Side-chain swaps in a nanobody against amidophosphoribosyltransferase

Target, amidophosphoribosyltransferase from Bacillota: MSLLTPLLDLLFPPRCIFCRSRNHLENEIGTVCDPCLEEVSDPQNCCRRCAYPHVGQAEVCSACGDRAFSFSAACSVSLYRGKLKKAIHKYKYKGGKDLAGPLGQLVSRQVRRSQWPALGAVVPVPLHPDKLLERGYDQALLLAQVIGAELELPVKKSLIRTKSTDSQTKLGAAHRWNNVAGAFDTDPDIELPKRVLLVDDLLTTGATAHFAGQTLLKAGVGEVYVAVVGR

Starting nanobody: QVQLVESGGGLVQPGGSLRLSCAASGFTIYDALMIWVRQAPGKGPEWIAYIKKKFILYRDDSTKGRFTISRDNAKNTLYLQMTSLKPEDTALYYCARYSSIEDSRVYRGPGTQVTVSS

Predicted structure:
Amino acid sequence: MSLLTPLLDLLFPPRCIFCRSRNHLENEIGTVCDPCLEEVSDPQNCCRRCAYPHVGQAEVCSACGDRAFSFSAACSVSLYRGKLKKAIHKYKYKGGKDLAGPLGQLVSRQVRRSQWPALGAVVPVPLHPDKLLERGYDQALLLAQVIGAELELPVKKSLIRTKSTDSQTKLGAAHRWNNVAGAFDTDPDIELPKRVLLVDDLLTTGATAHFAGQTLLKAGVGEVYVAVVGR
Amino acid sequence: QVQLVESGGGLVQPGGSLRLSCAASGFTIYDALMIWVRQAPGKGPEWIAYIKKKFILYRDDSTKGRFTISRDNAKNTLYLQMTSLKPEDTALYYCARYSSIEDSRVYRGPGTQVTVSS
Repeated sequence: MSLLTPLLDLLFPPRCIFCRSRNHLENEIGTVCDPCLEEVSDPQNCCRRCAYPHVGQAEVCSACGDRAFSFSAACSVSLYRGKLKKAIHKYKYKGGKDLAGPLGQLVSRQVRRSQWPALGAVVPVPLHPDKLLERGYDQALLLAQVIGAELELPVKKSLIRTKSTDSQTKLGAAHRWNNVAGAFDTDPDIELPKRVLLVDDLLTTGATAHFAGQTLLKAGVGEVYVAVVGR
Repeated sequence: QVQLVESGGGLVQPGGSLRLSCAASGFTIYDALMIWVRQAPGKGPEWIAYIKKKFILYRDDSTKGRFTISRDNAKNTLYLQMTSLKPEDTALYYCARYSSIEDSRVYRGPGTQVTVSS
């Protein structure tokens, strides 16, 4: 962080990352206005397993179905649509690495609101090599670093991809689930605590989180919790 | 300062072989996730293979079985052995280093041109 960045913030005050408003930014996030903060999912109104928001309470959601996920619980900032979809796209593709701070703060807020048992580390899902090269930075790691700072947890890059999935990205959703099987391994030189927070930008079918979580459990982790920006 | 410098490219006839080298400085390549990438004119970058410690992964495509990634830790140098070269393999080849815990950036070298032509 250079001395120029604080000066630029003084001259060009931040806007809400979602709606671009300069109003109602006097809150703990500072870059998300109060109206947009109100649209963040309430963990009590979401499926405890996959974080899918719904109107009813204490119901297993249809998005989970009968799957026995490896992770104990998940939380998300919001559904992957509208304003959140635009923000995530900017984070991935338009040099929007500045969004890691606000997005990580929102995810960390959701983790606190979920009131899970004490976590020992944050583990990013490894980004595919093609995406890393295309974007020039590791979005999942950057997000994990913000979350680790917010929750006062160490970040551990313990997961590595060990299977190509490029030739299989054209398959339907059910086939994408099977194609992620065996896609991950752990770095044996990295010690892992009993409970970890697995972080990624999206939780769609849950396949990535399931198989990454399964890999962590096989490496000796006791419980895996998942936090994502979009569900 | 992280630097990556590739060499070993050139003009080769179809069916031929080349060994590309990537000399690294400013970090220890054994501890990093290192990738070989190619980019043909008018196309996006295409990863070929990567290596970290004992883990190696090849892209499951037409290069599998023909290209082999390796490294020499004493020389801090990454290699790509290319065999049975085809005109379709014509591209700029470069190496890259994955992000580390301290730096989310991906570093790449300037690349070495490989041209497969009669």

The site spans helices, strands and loops between target His128 and Ile190. The nanobody's framework rests against target Pro129, Asp130 and Leu133. Its CDR2 loop covers the strands around Ile160 and Asp185, while CDR3 reaches Gly136, Asp138, Gln145 and Lys157. Numbering is sequential along each chain and follows no antibody scheme.

All structures and binding effects here are computed, and none has been tested by experiment. Each variant makes one swap in the current lead, the best design so far, beginning with the starting nanobody.

1. What does S99K do to binding strength? Result: Predicted strength falls sharply, and the swap is dropped. Binder Ser99, in CDR3, hydrogen-bonds to target Asp138 and Lys157. With lysine, the nanobody has no reliable modeled placement. A long, positive side chain may fit poorly so near target Lys157.

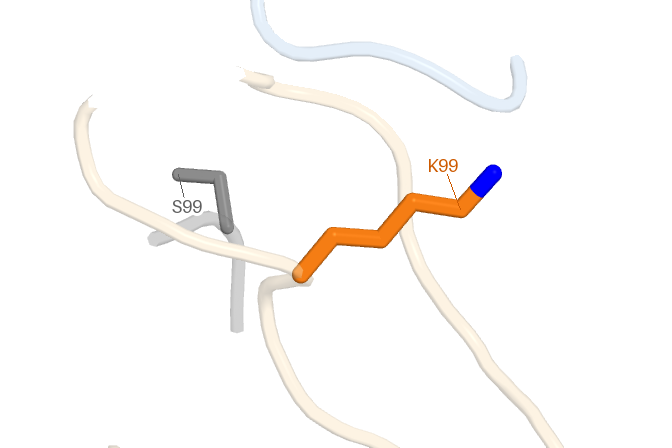
S99K, with the old binder laid onto the new pose, the old side chain gray and the new orange; target residues, blue in other close-ups, are too distant to draw. Each close-up shows one of several predicted models, with close polar atoms joined by dashes; some don't hold up in repeat predictions, and the text doesn't count them.

2. Does F55V tend to improve or spoil binding? Result: It is predicted to spoil it, so Phe55 stays. This CDR2 ring lies against target Ile160, Thr162, Asp185 and Pro188. Valine is probably too short to span that surface, though the variant's pose is uncertain.

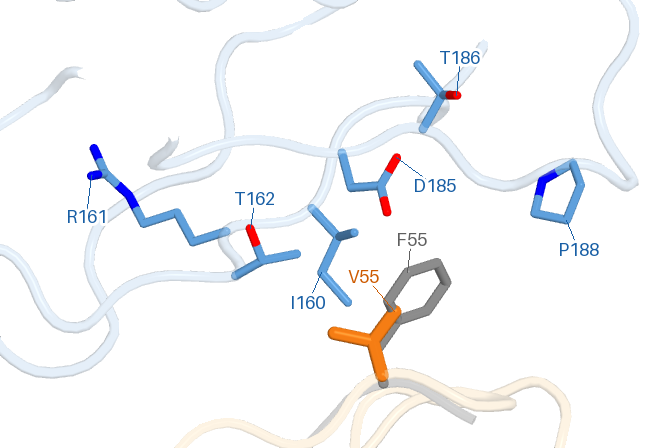
F55V beside target Ile160, Thr162, Asp185 and Pro188.

3. Does S99R reduce affinity for the target? Result: Yes, computed affinity drops steeply, and the current lead stands. Serine's bonds to target Asp138 and Lys157 give way to a complex that cannot be modeled with confidence. Together with the lysine variant, this suggests that the position resists bulk, positive charge or both.

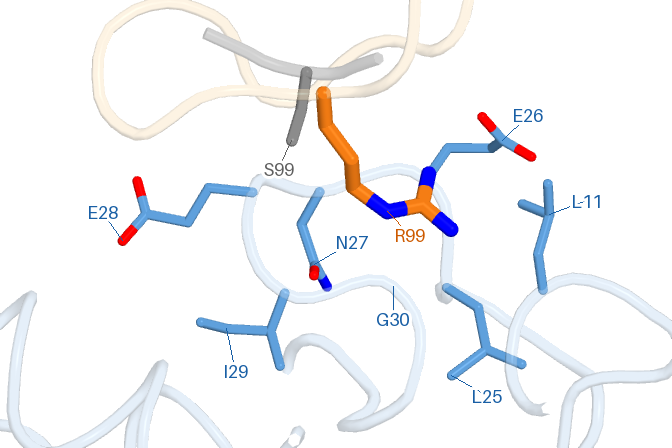
S99R, with the old binder laid onto the new pose, beside target Leu11 and Leu25 through Gly30.

4. Would V106I be preferred over the current lead? Result: No, the current lead is expected to bind better. Binder Val106, in CDR3, nestles against target Gly136, and their backbones share a hydrogen bond. Isoleucine's extra carbon may disturb that close approach, but there is no dependable pose to confirm it.

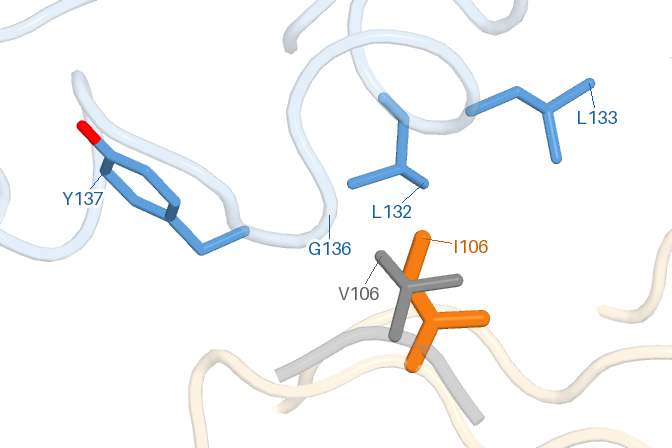
V106I beside target Leu132, Leu133, Gly136 and Tyr137.

5. How does I35Y affect binding strength? Result: Modeled strength decreases greatly, so Ile35 remains. This CDR1 residue only grazes target Pro129, and the tyrosine variant has no trustworthy placement. So faint a contact does not explain the loss, although a large ring could crowd its neighbors.

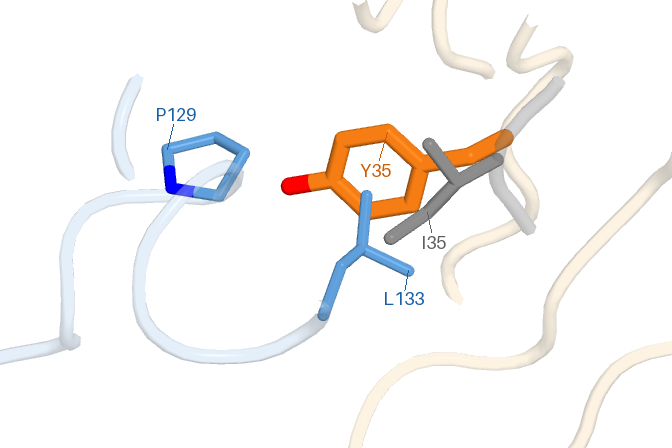
I35Y beside target Pro129 and Leu133.

6. Is Y50D likely to help or harm binding? Result: The prediction is that it harms it, and the swap is set aside. Binder Tyr50, in CDR2, touches target Pro129, Ile160 and Arg161 and hydrogen-bonds to the Arg161 backbone. The variant's pose is unresolved, but aspartate presumably lacks the reach and broad surface for either job.

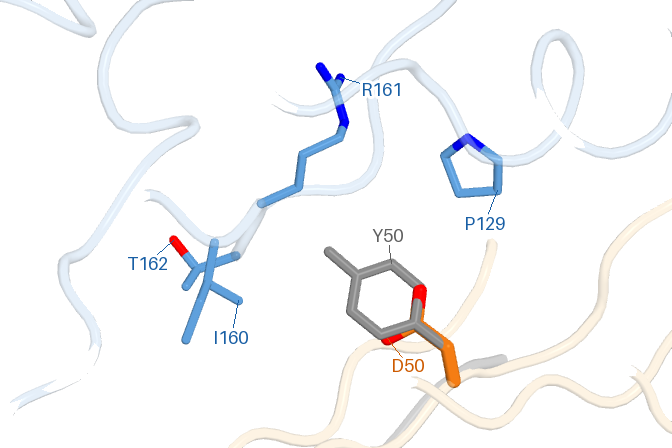
Y50D beside target Pro129, Ile160, Arg161 and Thr162.

7. Does K52Y lower affinity? Result: No, predicted affinity rises greatly, and this variant becomes the current lead. Binder Lys52, in CDR2, rests only on target Ile160. Tyrosine keeps that contact and also meets target Asp187, hydrogen-bonding to it. A ring tipped with a hydroxyl seems well suited to these adjacent nonpolar and acidic residues. Elsewhere, binder Arg59 gains a backbone hydrogen bond to target Ser164.

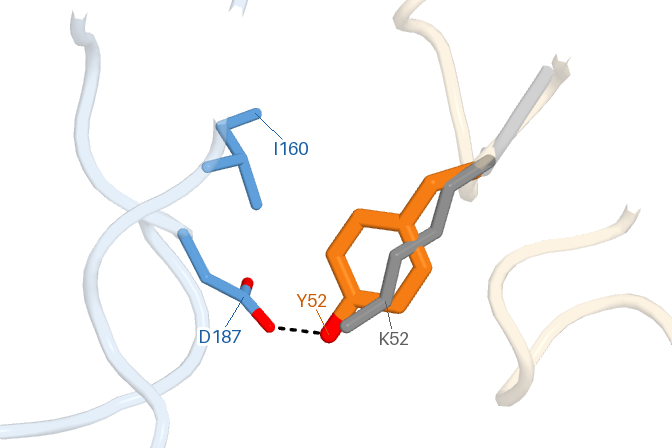
K52Y beside target Ile160 and Asp187.

8. Would I101L engage the target better than the current lead? Result: No, the two are predicted to bind about equally, so Ile101 stays. Either CDR3 residue sits against target Val155 and Lys157 and bonds through its backbone to Gln145. The branching of this nonpolar side chain appears to matter little.

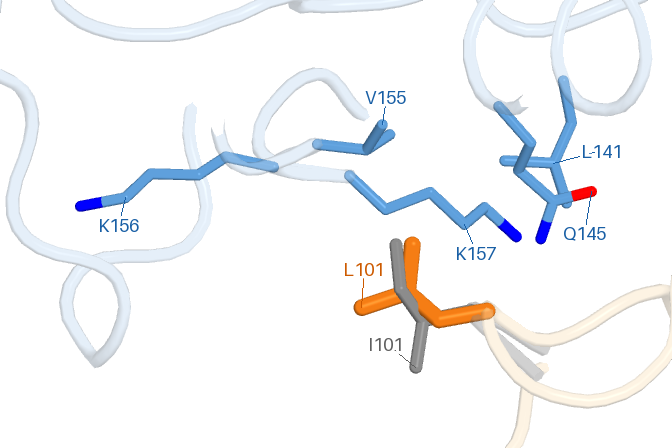
I101L beside target Gln145, Val155 and Lys157.

9. What is the impact of S99G on binding strength? Result: Computed strength increases, and the swap joins K52Y in the current lead. Going into this swap, binder Ser99 hydrogen-bonds only to target Asp138. Glycine gives that up and restores a backbone hydrogen bond to target Lys157 seen in the starting design. Having no side chain may let the loop settle more comfortably.

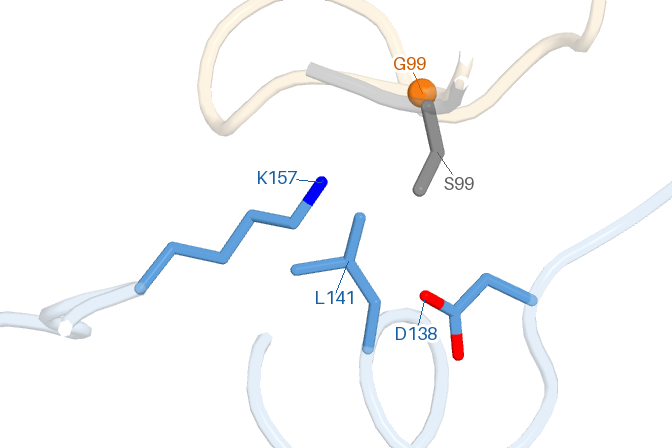
S99G beside target Asp138, Leu141 and Lys157.

10. Does Y98D tend to strengthen or weaken binding? Result: It is predicted to strengthen it, and the swap is carried forward. Binder Tyr98, in CDR3, leans on target Pro129 and Leu132. Aspartate keeps the Leu132 contact and forms a salt bridge with target Lys157, which apparently helps outweigh the like charge of nearby Asp138. Binder Ser100 gains a backbone hydrogen bond to target Gln145, while binder Ser104 and Val106 regain backbone pairing with target Asp138 and Gly136, respectively. Binder Leu57 loses touch with target Ser164.

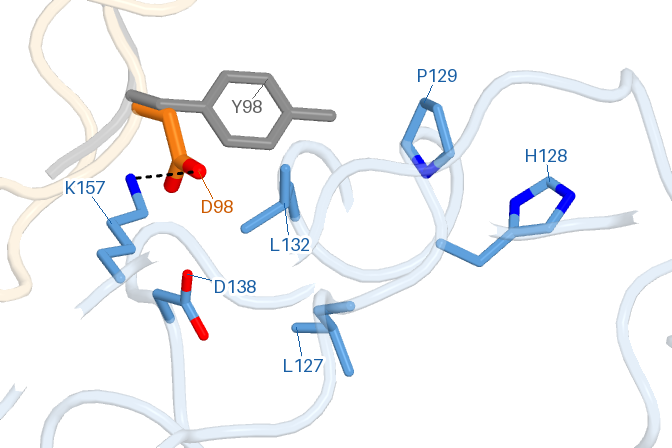
Y98D beside target Pro129, Leu132, Asp138 and Lys157.

11. Does G99D reduce affinity? Result: Yes, expected affinity falls sharply, so Gly99 stays. Aspartate retains the backbone bond to target Lys157 and adds contact with Leu141. However, binder Ser100 loses its bond to target Gln145, and binder Ser104 loses its hold on target Asp138 and Leu142. Since side chains of either charge fare badly here, limited room is a plausible common cause.

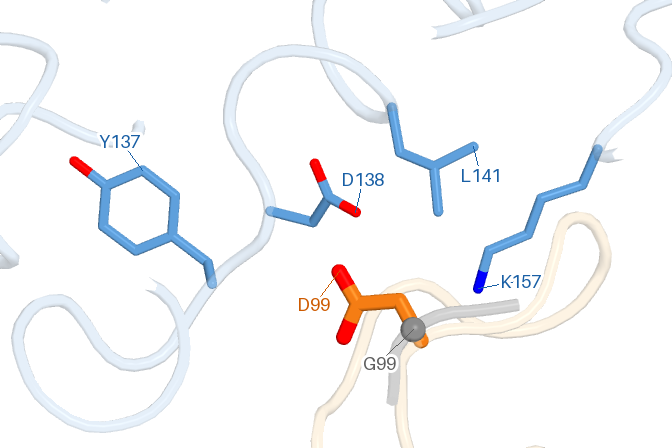
G99D beside target Tyr137, Asp138, Leu141 and Lys157.

12. Is L57D preferable to the current lead? Result: No, the current lead has better modeled binding and is retained. Binder Leu57, in CDR2, lies along target Thr162 and Lys163. Aspartate trades this for a hydrogen bond to the backbone of target Ser164. Binder Tyr50 also bonds to Ser164, while binder Phe55 leaves target Pro188. The new polar contacts seem not to repay the lost packing.

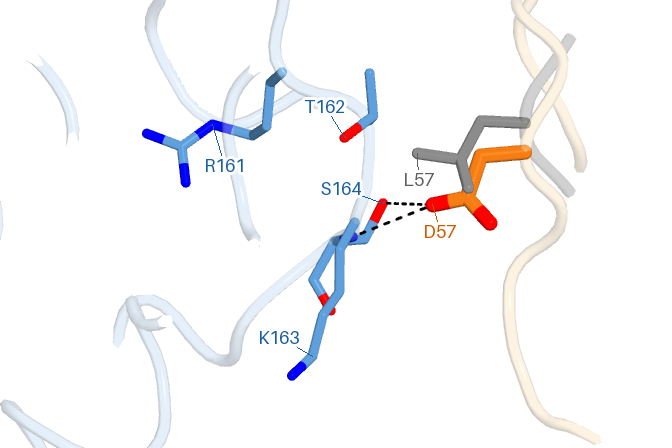
L57D beside target Arg161 through Ser164.

13. How does S104A change binding strength? Result: Predicted strength is essentially unaffected, and Ser104 is kept. Both residues pair with the backbone of target Asp138 through their own backbones and touch Leu141 and Leu142. The serine hydroxyl therefore looks dispensable at this CDR3 position.

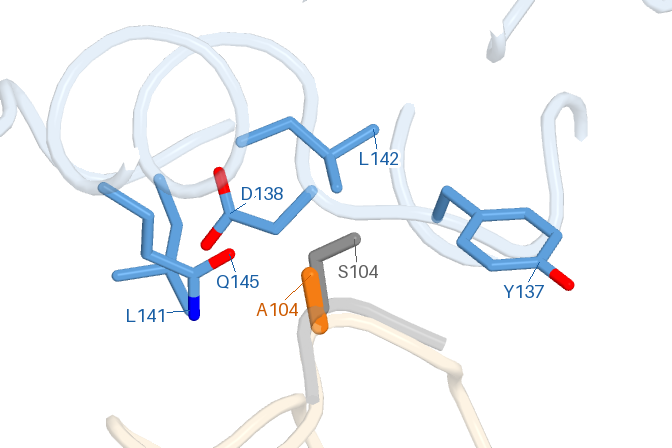
S104A beside target Asp138, Leu141 and Leu142.

14. Should V106D improve or spoil binding? Result: It is expected to spoil it badly, and the swap is dropped. In the current lead, Val106 fits against target Leu132, Gly136 and Tyr137 and pairs with the Gly136 backbone. Aspartate merely brushes this patch, probably because a charge is costly to bury there, especially near target Asp138. Binder Ser100 and Ser104 also lose their backbone bonds to the target.

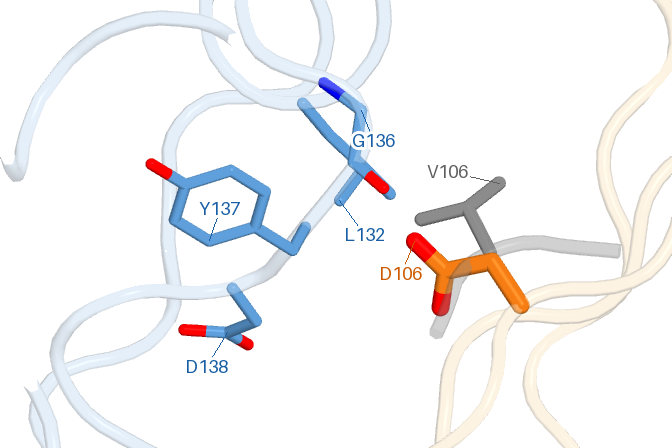
V106D beside target Leu132, Gly136, Tyr137 and Asp138.

15. Does Y52G cost the nanobody affinity? Result: Yes, computed affinity decreases greatly, so Tyr52 stays. Glycine makes no lasting contact where tyrosine engages target Ile160 and Asp187. Binder Tyr50 also loses its bond to target Arg161, and binder Lys53 its packing against Asp187. A new salt bridge from binder Lys54 to target Asp189 does not appear to compensate.

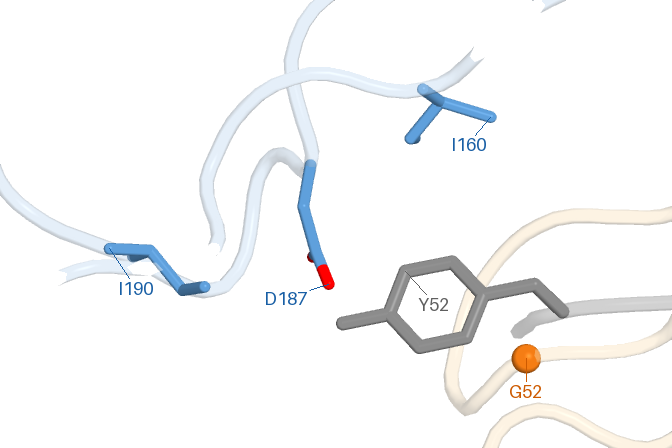
Y52G beside target Ile160, Asp187 and Ile190.

The best design overall carries K52Y, Y98D and S99G. It is predicted to bind far better than the starting nanobody, and its interface is modeled with confidence.

Final nanobody: QVQLVESGGGLVQPGGSLRLSCAASGFTIYDALMIWVRQAPGKGPEWIAYIYKKFILYRDDSTKGRFTISRDNAKNTLYLQMTSLKPEDTALYYCARDGSIEDSRVYRGPGTQVTVSS

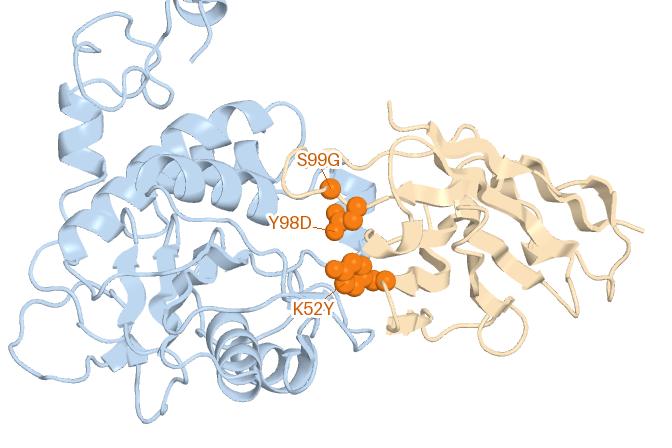
The whole final complex, with the target pale blue, the binder pale orange and side chains that differ from the start as orange spheres.

What does this target want from a binder? In CDR2, the predictions favor large side chains that pack well: Tyr52 on target Ile160 and Asp187, Tyr50 reaching the target Arg161 backbone, and Phe55 and Leu57 around target Thr162. Binder Lys53 adds salt bridges to target Asp187 and Asp189, and framework Val37 and Trp47 cover the helix around target Asp130 and Leu133, though no variant tests these binder positions.

In CDR3, the predictions favor aspartate at 98 to pair with target Lys157, glycine at 99, and valine at 106 against target Gly136, in a loop that hydrogen-bonds through its backbone. Position 101 accepts isoleucine or leucine, and 104 serine or alanine. The predictions argue against larger, charged residues at 99, tyrosine at 35, isoleucine at 106, aspartate at 50, 57 or 106, and small residues in place of the rings at 52 and 55.